Design review of an antibody Fv against a Spirochaetia HEPN domain-containing protein

A proline, the first of two in a short loop between helices, was the most distinctive residue of the site on this target, a HEPN domain-containing protein from Spirochaetia. The helices beside it offered a mixture of aliphatic, polar and charged side chains.

Target sequence: MGEEQAKIHALNKIVSIIDEKASIYKNERKSMPNARAIAEKKLILDLIDDGMKLAKTILPKPVDLIKDLETLNKQFMNL

Starting Fv: VH: QVQLQESGPGLVKPSQTLSLTCSFSGFSLSDSDYGFGWIRQPSGKGLEWLAYISWEDDTLYNPSLKSRLTISKDTSKNQVSLKITSVTAADTAVYFCARYFNRALGYWGQGTLVTVSS VL: DIQMTQSTSSLSASVGDRVTITCRASQRIIYSLAWYQQKPGKAVKLLIYYSSKLQSGVPSRFSGSGSGTDYTLTISSLQQEDFATYFCQQLIGVPFTFGQGTKLEIK

In silico complex, binder last:
């Protein structure tokens, strides 16, 4: 019970960070130094991967959130 | 057709154990989450989530009822059960079983009234 | 516990009206919100899941929106069969709490 709540809390934090960073990257990528853009993209993709792994352990399974994260992952791999 | 039907004792005396059974049929195994839940509603009041059980028998419980709750299932009989120990008048409610669809309660039974009274 | 607040307990409206029902969470719930319809003597019906996804068989006049802590159910053109009590539920943190309900009544 407490362990499940801790997972949900961690997932909430990861998703919030992903949302913020993804928005900034999409809006400001073209004005970023190339090295910074590469580092930020890698960080965002790593966070998405962590979020998907964590979400797959949550009960009941958050299928729609997982699909949203998978979609975002594909979008960022193509940016 | 997904169908769920609760059955229960109707009347239970204080301090006894309330036992409820939910019979289910007509569901598809194609969903990503086939879990079940119990919800209750005292007369004229709001809904209170009680418990969840996954198809793999993982369980979650409402912490406000501490360890008074036990959810279980028997898939060979197409049944989900809930027990509430040491009942009081505060446990008087309509009890619903429901089947999870993703993270929502996609299909509900009609409910069964349980009254706790001396 | 995450508290879900439906500030309006009762609404009066006429057939054809656009109706909105709001639900506020005490903390962010990552779109993990469902809307239900309850009528006396009938099984509770799921309308909206994941804050904005329409359940199969639910009329398209129902829609959900929101983010963070504030979520809304909208009925774009009220029909006679829509008179019921509407509940939101958060599905991110145990216990999976419901709002207090909003009863929609005909004028």
């Amino acid at each position: 019970m407490g362990e499940e709540q801790a997972k949900i809390h961690a997932l909430n934090k990861i998703v919030s960070i992903i949302d913020e960073k993804a928005s900034i990257y999409k809006n400001e990528r073209k004005s970023m130094p190339n090295a910074r853009a590469i580092a930020e993209k890698k960080l965002i993709l790593d966070l998405i991967d962590d979020g998907m792994k964590l979400a797959k352990t949550i009960l009941p399974k958050p299928v729609d959130l997982i699909k949203d994260l998978e979609t975002l992952n594909k979008q960022f791999m193509n940016l | 057709q997904v169908q769920l039907q609760e059955s229960g004792p109707g009347l239970v005396k204080p301090s006894q154990t309330l036992s409820l059974t939910c019979s289910f049929s007509g569901f598809s195994l194609s969903d990503s989450d086939y879990g079940f839940g119990w919800i209750r509603q005292p007369s004229g009041k709001g809904l209170e989530w009680l418990a969840y059980i996954s198809w793999e028998d993982d369980t979650l419980y409402n912490p406000s009822l501490k360890s008074r709750l036990t959810i279980s299932k028997d898939t060979s009989k197409n049944q989900v059960s809930l027990k509430i120990t040491s009942v009081t008048a505060a446990d008087t409610a309509v009890y619903f079983c429901a089947r999870y669809f993703n993270r929502a309660l996609g299909y509900w039974g009609q409910g069964t009234l349980v009254t706790v009274s001396s | 516990d995450i508290q879900m607040t439906q500030s309006t307990s009762s609404l009066s409206a006429s057939v054809g009206d656009r109706v909105t029902i709001t639900c506020r969470a005490s903390q962010r719930i990552i779109y993990s919100l469902a809307w239900y319809q309850q009528k006396p003597g009938k099984a509770v019906k799921l309308l909206i899941y994941y804050s904005s996804k329409l359940q199969s068989g639910v009329p398209s006049r129902f829609s959900g929106s929101g983010s963070g802590t504030d979520y809304t159910l909208t009925i774009s053109s009220l029909q006679q069969e829509d008179f019921a009590t509407y509940f939101c539920q958060q599905l991110i943190g145990v216990p999976f709490t419901f709002g207090q309900g909003t009863k929609l009544e005909i004028k």

HC and LC mark the binder's heavy and light chains, each numbered sequentially. Residues without a chain label, such as that proline, P60, belong to the target. Every structure and every effect on binding was computed, and none was measured. Each mutant was built on and compared with the parent, the best design up to that point.

1. Predicted engagement of the target waned with Y to R at HC position 52 and Y to R at HC position 100. These replacements exchanged aromatic rings in CDR-H2 and CDR-H3 for flexible, positively charged side chains. Neither the starting Fv nor the mutant could be placed reliably on the target, so no contact explained the decline.

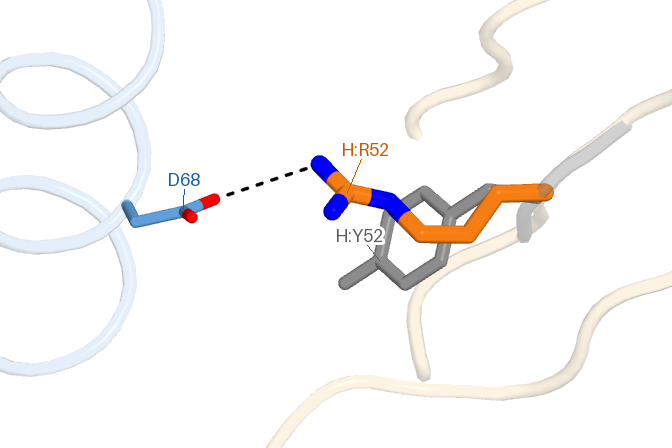
Y to R at HC position 52 near target D68, with the old binder overlaid on the new pose, the old side chain gray, the new one orange and the target blue. Dashes in these pictures mark polar contacts in a single prediction; the description keeps to bonds found in a majority of the models.

2. For R to N at HC position 103 and Y to N at LC position 50, the model reported impaired binding. Short amides took the place of a charge in CDR-H3 and a ring in CDR-L2. Placement remained uncertain, leaving no contacts to compare, and the starting Fv stayed the parent.

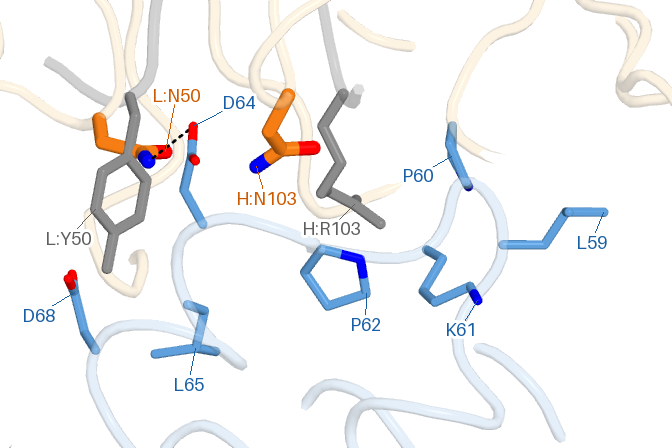
R to N at HC position 103 and Y to N at LC position 50, with target P60, P62, D64 and D68.

3. With D to G at HC position 33, R to W at HC position 103 and F to Y at LC position 96, predicted affinity worsened. Removing two charges and adding aromatic bulk produced no dependable binding mode, and the loss could not be assigned to any one replacement.

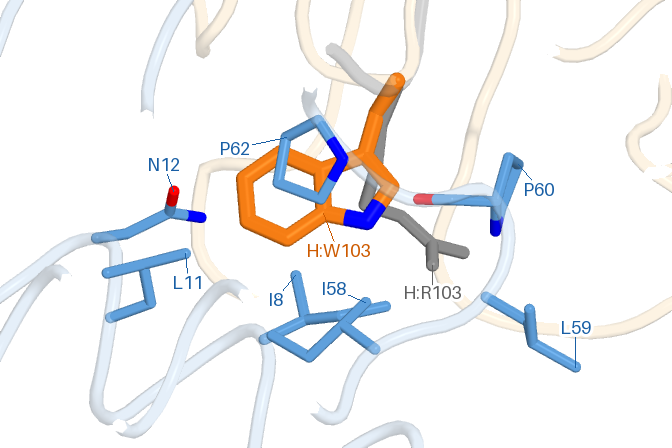
R to W at HC position 103, with the old binder overlaid on the new pose, beside target I8, L11, L59 and P60.

4. R to Q at HC position 103 was tried with I to L at LC position 92, and modelled binding rose. The Fv now took up a defined position. HC Q103 lay against P60 and P62 and hydrogen-bonded to the P60 backbone, while LC L92 rested on I8. A neutral amide plausibly suited a loop offering proline rings and backbone carbonyls, and leucine suited an aliphatic partner, although their contributions were not separated. This mutant became the parent.

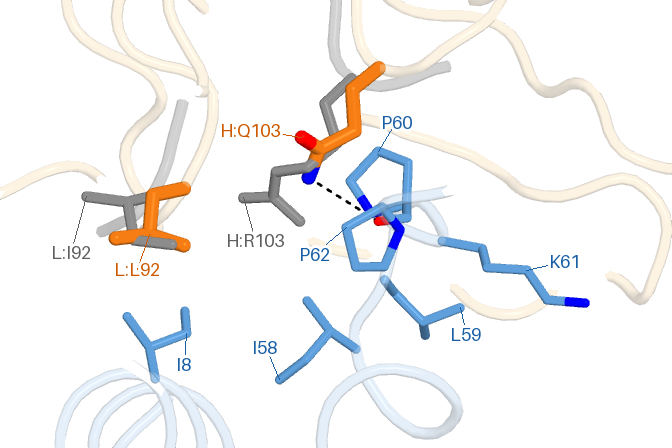
R to Q at HC position 103 and I to L at LC position 92, with target I8, P60 and P62.

5. After L to T at HC position 60, I to N at LC position 30 and Y to I at LC position 50, predicted engagement waned sharply. In the parent, HC L60 had touched L59, and LC I30 had sat among L11, N12, V15 and L65. LC Y50 had covered D64, L65 and D68, with a hydrogen bond to D68. The mutant could no longer be placed with confidence, perhaps because two nonpolar side chains turned polar just as the tyrosine's ring and hydroxyl disappeared.

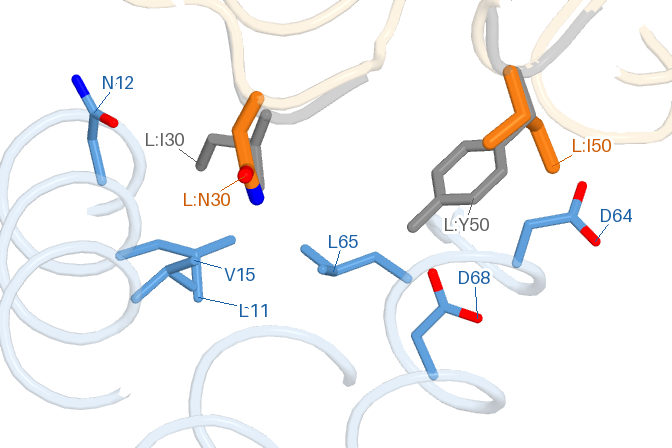
I to N at LC position 30 and Y to I at LC position 50, overlaid on the parent's pose, with target L11, V15, L65 and D68.

6. For R to S at LC position 28, the model reported essentially unaltered binding. Arginine had made a salt bridge with D19 and a hydrogen bond to S16. Serine lost both but kept the bond from its own backbone to N12. The side-chain bonds apparently added little, as often happens where water competes for polar groups. The parent kept its arginine.

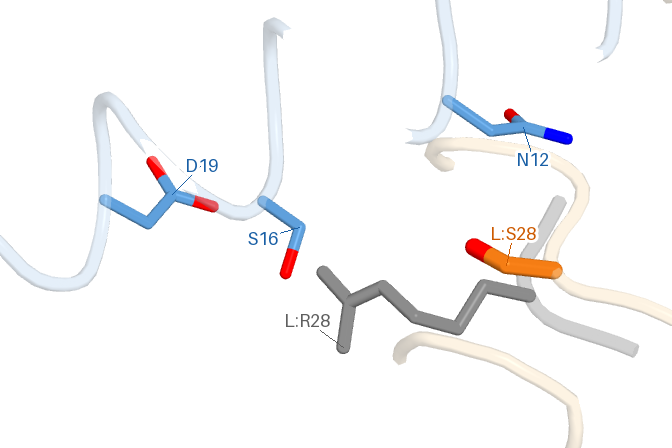
R to S at LC position 28, with target N12, S16 and D19.

7. With I to L at LC position 30, Q to H at LC position 55 and V to T at LC position 94, predicted affinity improved. LC L30 met the same residues as isoleucine had, and LC position 55 made no lasting contact either way. LC T94 hydrogen-bonded to E4, whereas valine had only grazed Q5. The new hydroxyl or a better fit of leucine's branching could have accounted for the gain. All three replacements were carried forward.

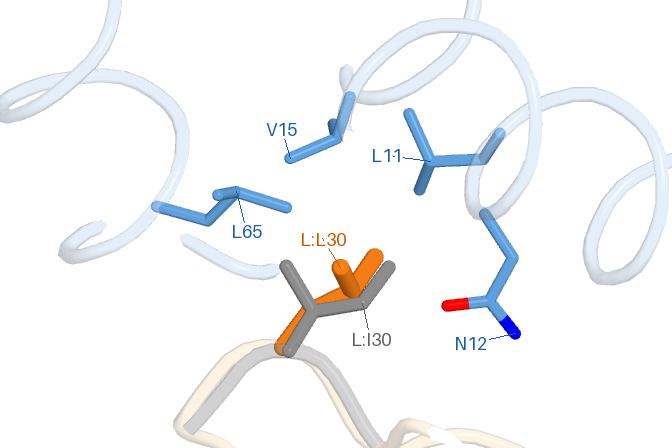
I to L at LC position 30, with target L11, N12, V15 and L65.

8. Predicted engagement by the mutant with Y to W at LC position 50 fell steeply. Tyrosine had lain across D64, L65 and D68 and hydrogen-bonded to D68, and this replacement alone left the Fv without a reliable placement. An aromatic ring was evidently not enough. The position probably needed tyrosine's hydroxyl, its narrower shape or both.

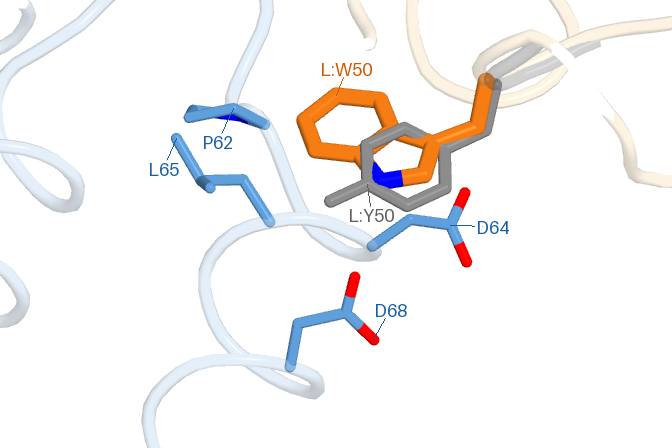
Y to W at LC position 50, overlaid on the parent's pose, with target P62, D64, L65 and D68.

9. For Q to W at HC position 103, L to I at LC position 30 and T to V at LC position 94, the model reported severely impaired binding. HC W103 kept the bond to the P60 backbone and the contact with P62, and also reached L65. LC I30 retained leucine's partners, and LC Y31 gained a hydrogen bond to D19. LC V94 lost the bond to E4 and merely brushed M1. These contacts did not readily explain so large a decline.

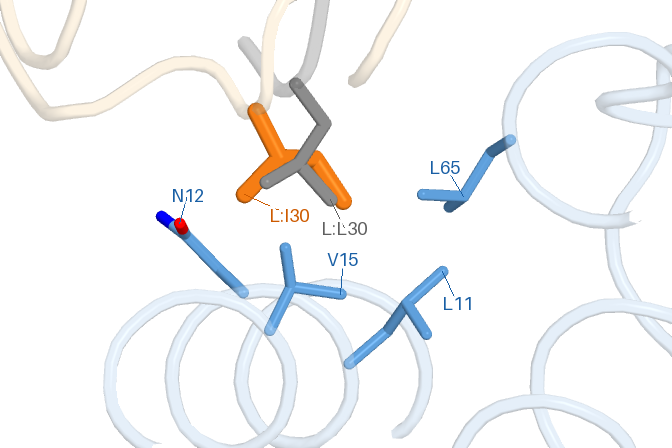
L to I at LC position 30, with target L11, N12, V15 and L65.

10. Q to W at HC position 103 was tried with L to F at LC position 30 and G to V at LC position 93, and modelled binding dropped heavily. All three added bulk near the target: HC Q103 had adjoined the proline loop, LC L30 had occupied the patch around L11 and V15, and LC G93 had skimmed I8. Crowding was a reasonable inference, but the mutant gave no trustworthy complex in which to check it.

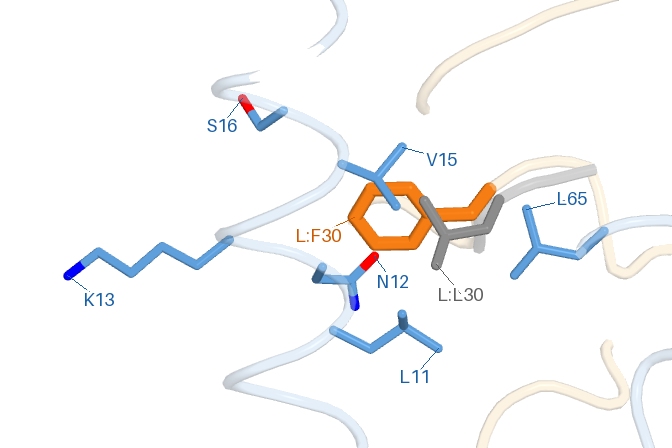
L to F at LC position 30, overlaid on the parent's pose, with target L11, N12, V15 and L65.

11. With L to V at HC position 60, predicted affinity improved. Valine touched L59 as leucine had, and the contacts changed elsewhere. HC Q103 gained hydrogen bonds with D64, involving its own backbone and the target's, while HC N102 moved from V63 to D64. HC Y100 left P60, and LC K53 left D64. The shorter side chain may have let CDR-H3 settle more favorably against the helix following the loop. This mutant became the parent.

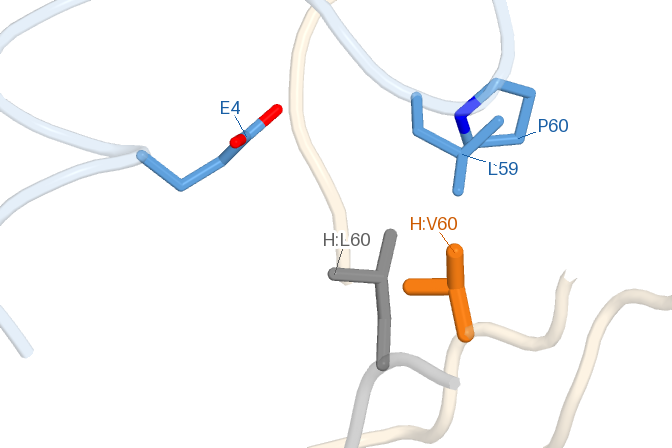
L to V at HC position 60, with target E4, L59 and P60.

12. After Q to N at LC position 27, I to Y at LC position 29 and L to Q at LC position 30, predicted engagement weakened greatly. The Fv shifted on the target. LC N27 lost glutamine's faint contacts with I8 and N12, LC Y29 just reached Q5, and LC Q30 only grazed N12, giving up L11, V15 and L65. HC Q103 also let go of D64. New contacts, including a salt bridge from HC E56 to K61, did not compensate. A polar amide was probably a poor match for that mostly aliphatic patch, though the neighboring replacements may also have reshaped CDR-L1.

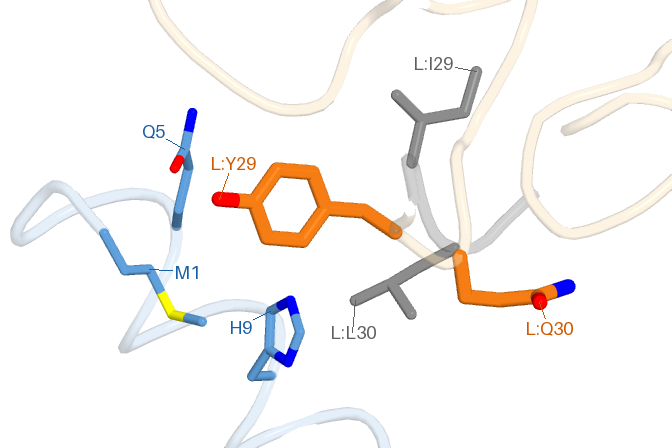
L to Q at LC position 30 and I to Y at LC position 29, with the old binder overlaid on the new pose, beside target M1, Q5 and H9.

13. For T to V at LC position 94 alone, the model reported impaired binding. In this parent, threonine only brushed L59 and P60. Valine lay against E4, and HC P63 picked up a contact with M1. The two side chains are similar in shape, which suggested a preference for the hydroxyl. The contacts did not show why, since the earlier hydrogen bond to E4 was already absent from the parent.

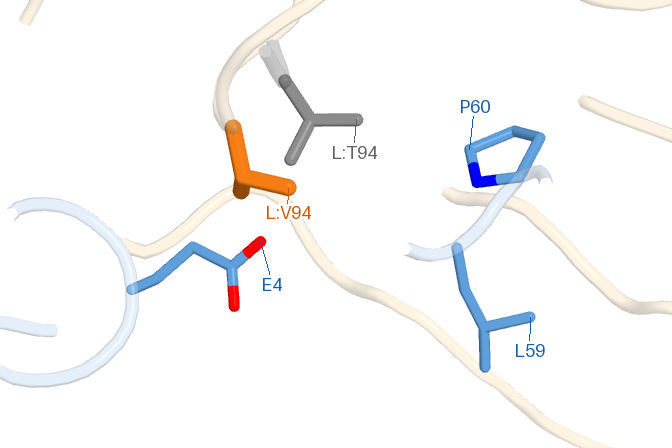
T to V at LC position 94, with target E4, L59 and P60.

14. A to G at HC position 104 was tried with Y to K at LC position 31 and H to Q at LC position 55, and modelled binding rose. Neither HC position 104 nor LC position 55 held a steady contact before or after, and LC K31 touched D68 as lightly as tyrosine had. The unchanged LC K53, however, formed a salt bridge with D64. Extra positive charge near the two aspartates may have helped, as may a more flexible CDR-H3 backbone. All three replacements passed into the parent.

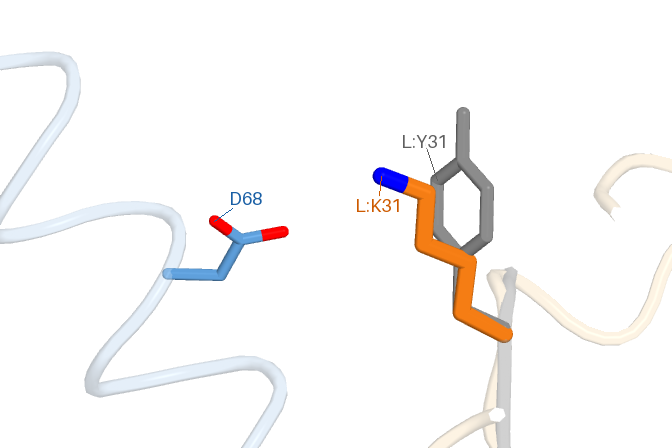
Y to K at LC position 31, with target D68.

15. With D to G at HC position 33, L to Y at LC position 30 and G to V at LC position 93, predicted affinity worsened drastically. The mutant removed a side chain that had rested on V63, put a large ring where leucine had fitted, and added bulk beside I8. No reliable placement survived. As in mutant 10, an aromatic residue at LC position 30 came together with LC V93, so neither could be blamed alone.

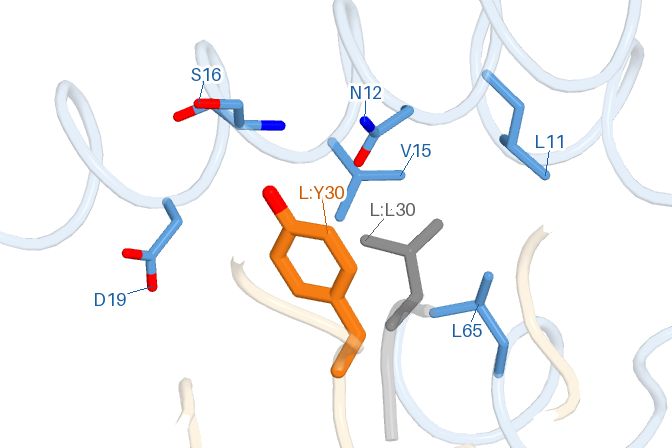
L to Y at LC position 30, with target L11, N12, V15 and L65.

16. When L to W at LC position 92 was tried, modelled binding dropped steeply. Leucine had touched only I8, whereas tryptophan also reached L11, N12 and L65. Meanwhile LC L30 lost L11 and L65, HC N102 lost D64, and HC Y100 regained P60. The indole appeared to compete for surface that LC L30 had already covered well, so its wider reach came at a neighbor's expense.

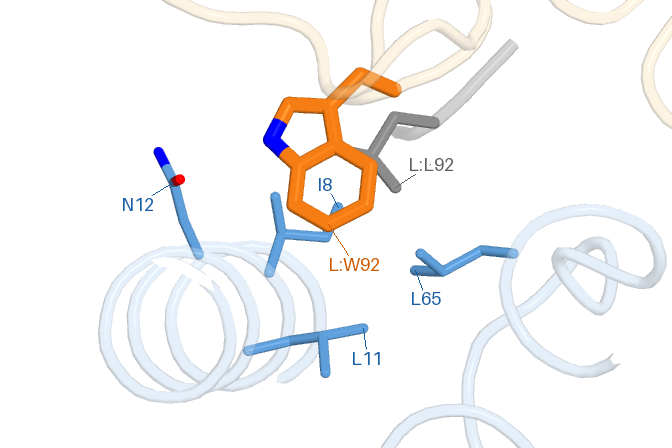
L to W at LC position 92, with target I8, L11, N12 and L65.

17. Predicted engagement by the mutant with F to G at LC position 96 persisted almost unchanged. Removing the ring ended its contact with P60, but HC Y100 came into contact with that proline, while HC N102 left D64. One aromatic side chain may have stood in for the other. The parent was retained.

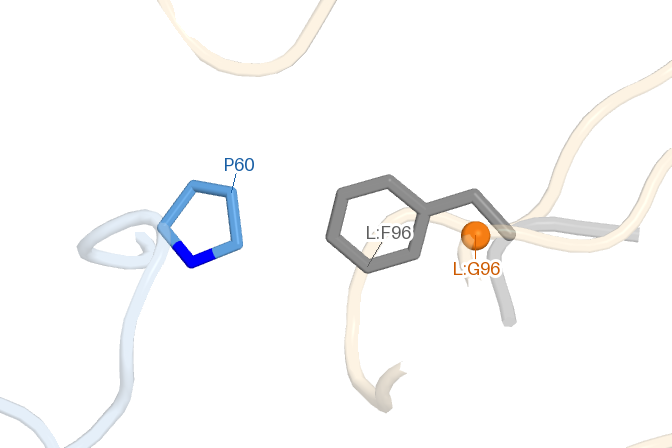
F to G at LC position 96, with target P60.

The best design was mutant 14, which had a confidently modelled interface and was predicted to bind far better than the starting Fv. It differed from the start by HC V60, HC Q103, HC G104, LC L30, LC K31, LC L92 and LC T94.

Final Fv: VH: QVQLQESGPGLVKPSQTLSLTCSFSGFSLSDSDYGFGWIRQPSGKGLEWLAYISWEDDTVYNPSLKSRLTISKDTSKNQVSLKITSVTAADTAVYFCARYFNQGLGYWGQGTLVTVSS VL: DIQMTQSTSSLSASVGDRVTITCRASQRILKSLAWYQQKPGKAVKLLIYYSSKLQSGVPSRFSGSGSGTDYTLTISSLQQEDFATYFCQQLLGTPFTFGQGTKLEIK

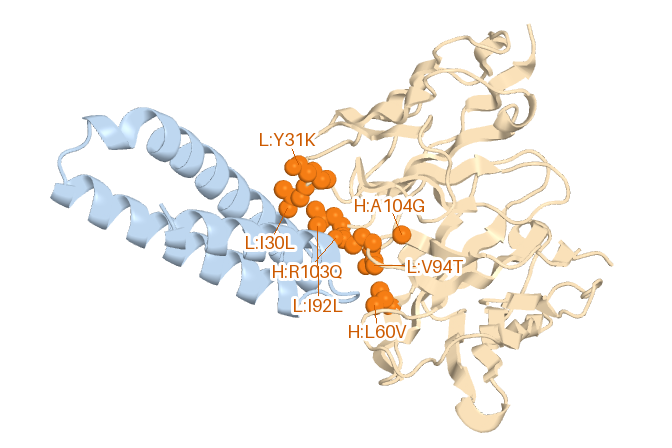
The whole final complex, with the target pale blue, the binder pale orange and the side chains that differ from the start as orange spheres.

The predictions favored moderately sized aliphatic side chains on the target's nonpolar surface: LC L30 against L11, V15 and L65, LC L92 against I8, and the compact HC V60 against L59, alongside HC Y52 and HC D58. From the proline loop to the acidic helix, they favored polar partners. HC Q103 lay on P62 and bonded to the backbone of D64 and L65, LC Y50 bonded to D68, and LC K53 paired with D64. Threonine was preferred to valine at LC position 94, while the side chains of LC R28 and LC F96 could each be trimmed at little predicted cost.

The clearest replacements to avoid were tryptophans at LC positions 50 and 92, each heavily penalized on its own. Aromatic or polar residues at LC position 30, valine at LC position 93 and tryptophan at HC position 103 also fared poorly, although only in combination with other replacements. Overall, the predictions favored close fit and well-placed polar groups over added bulk.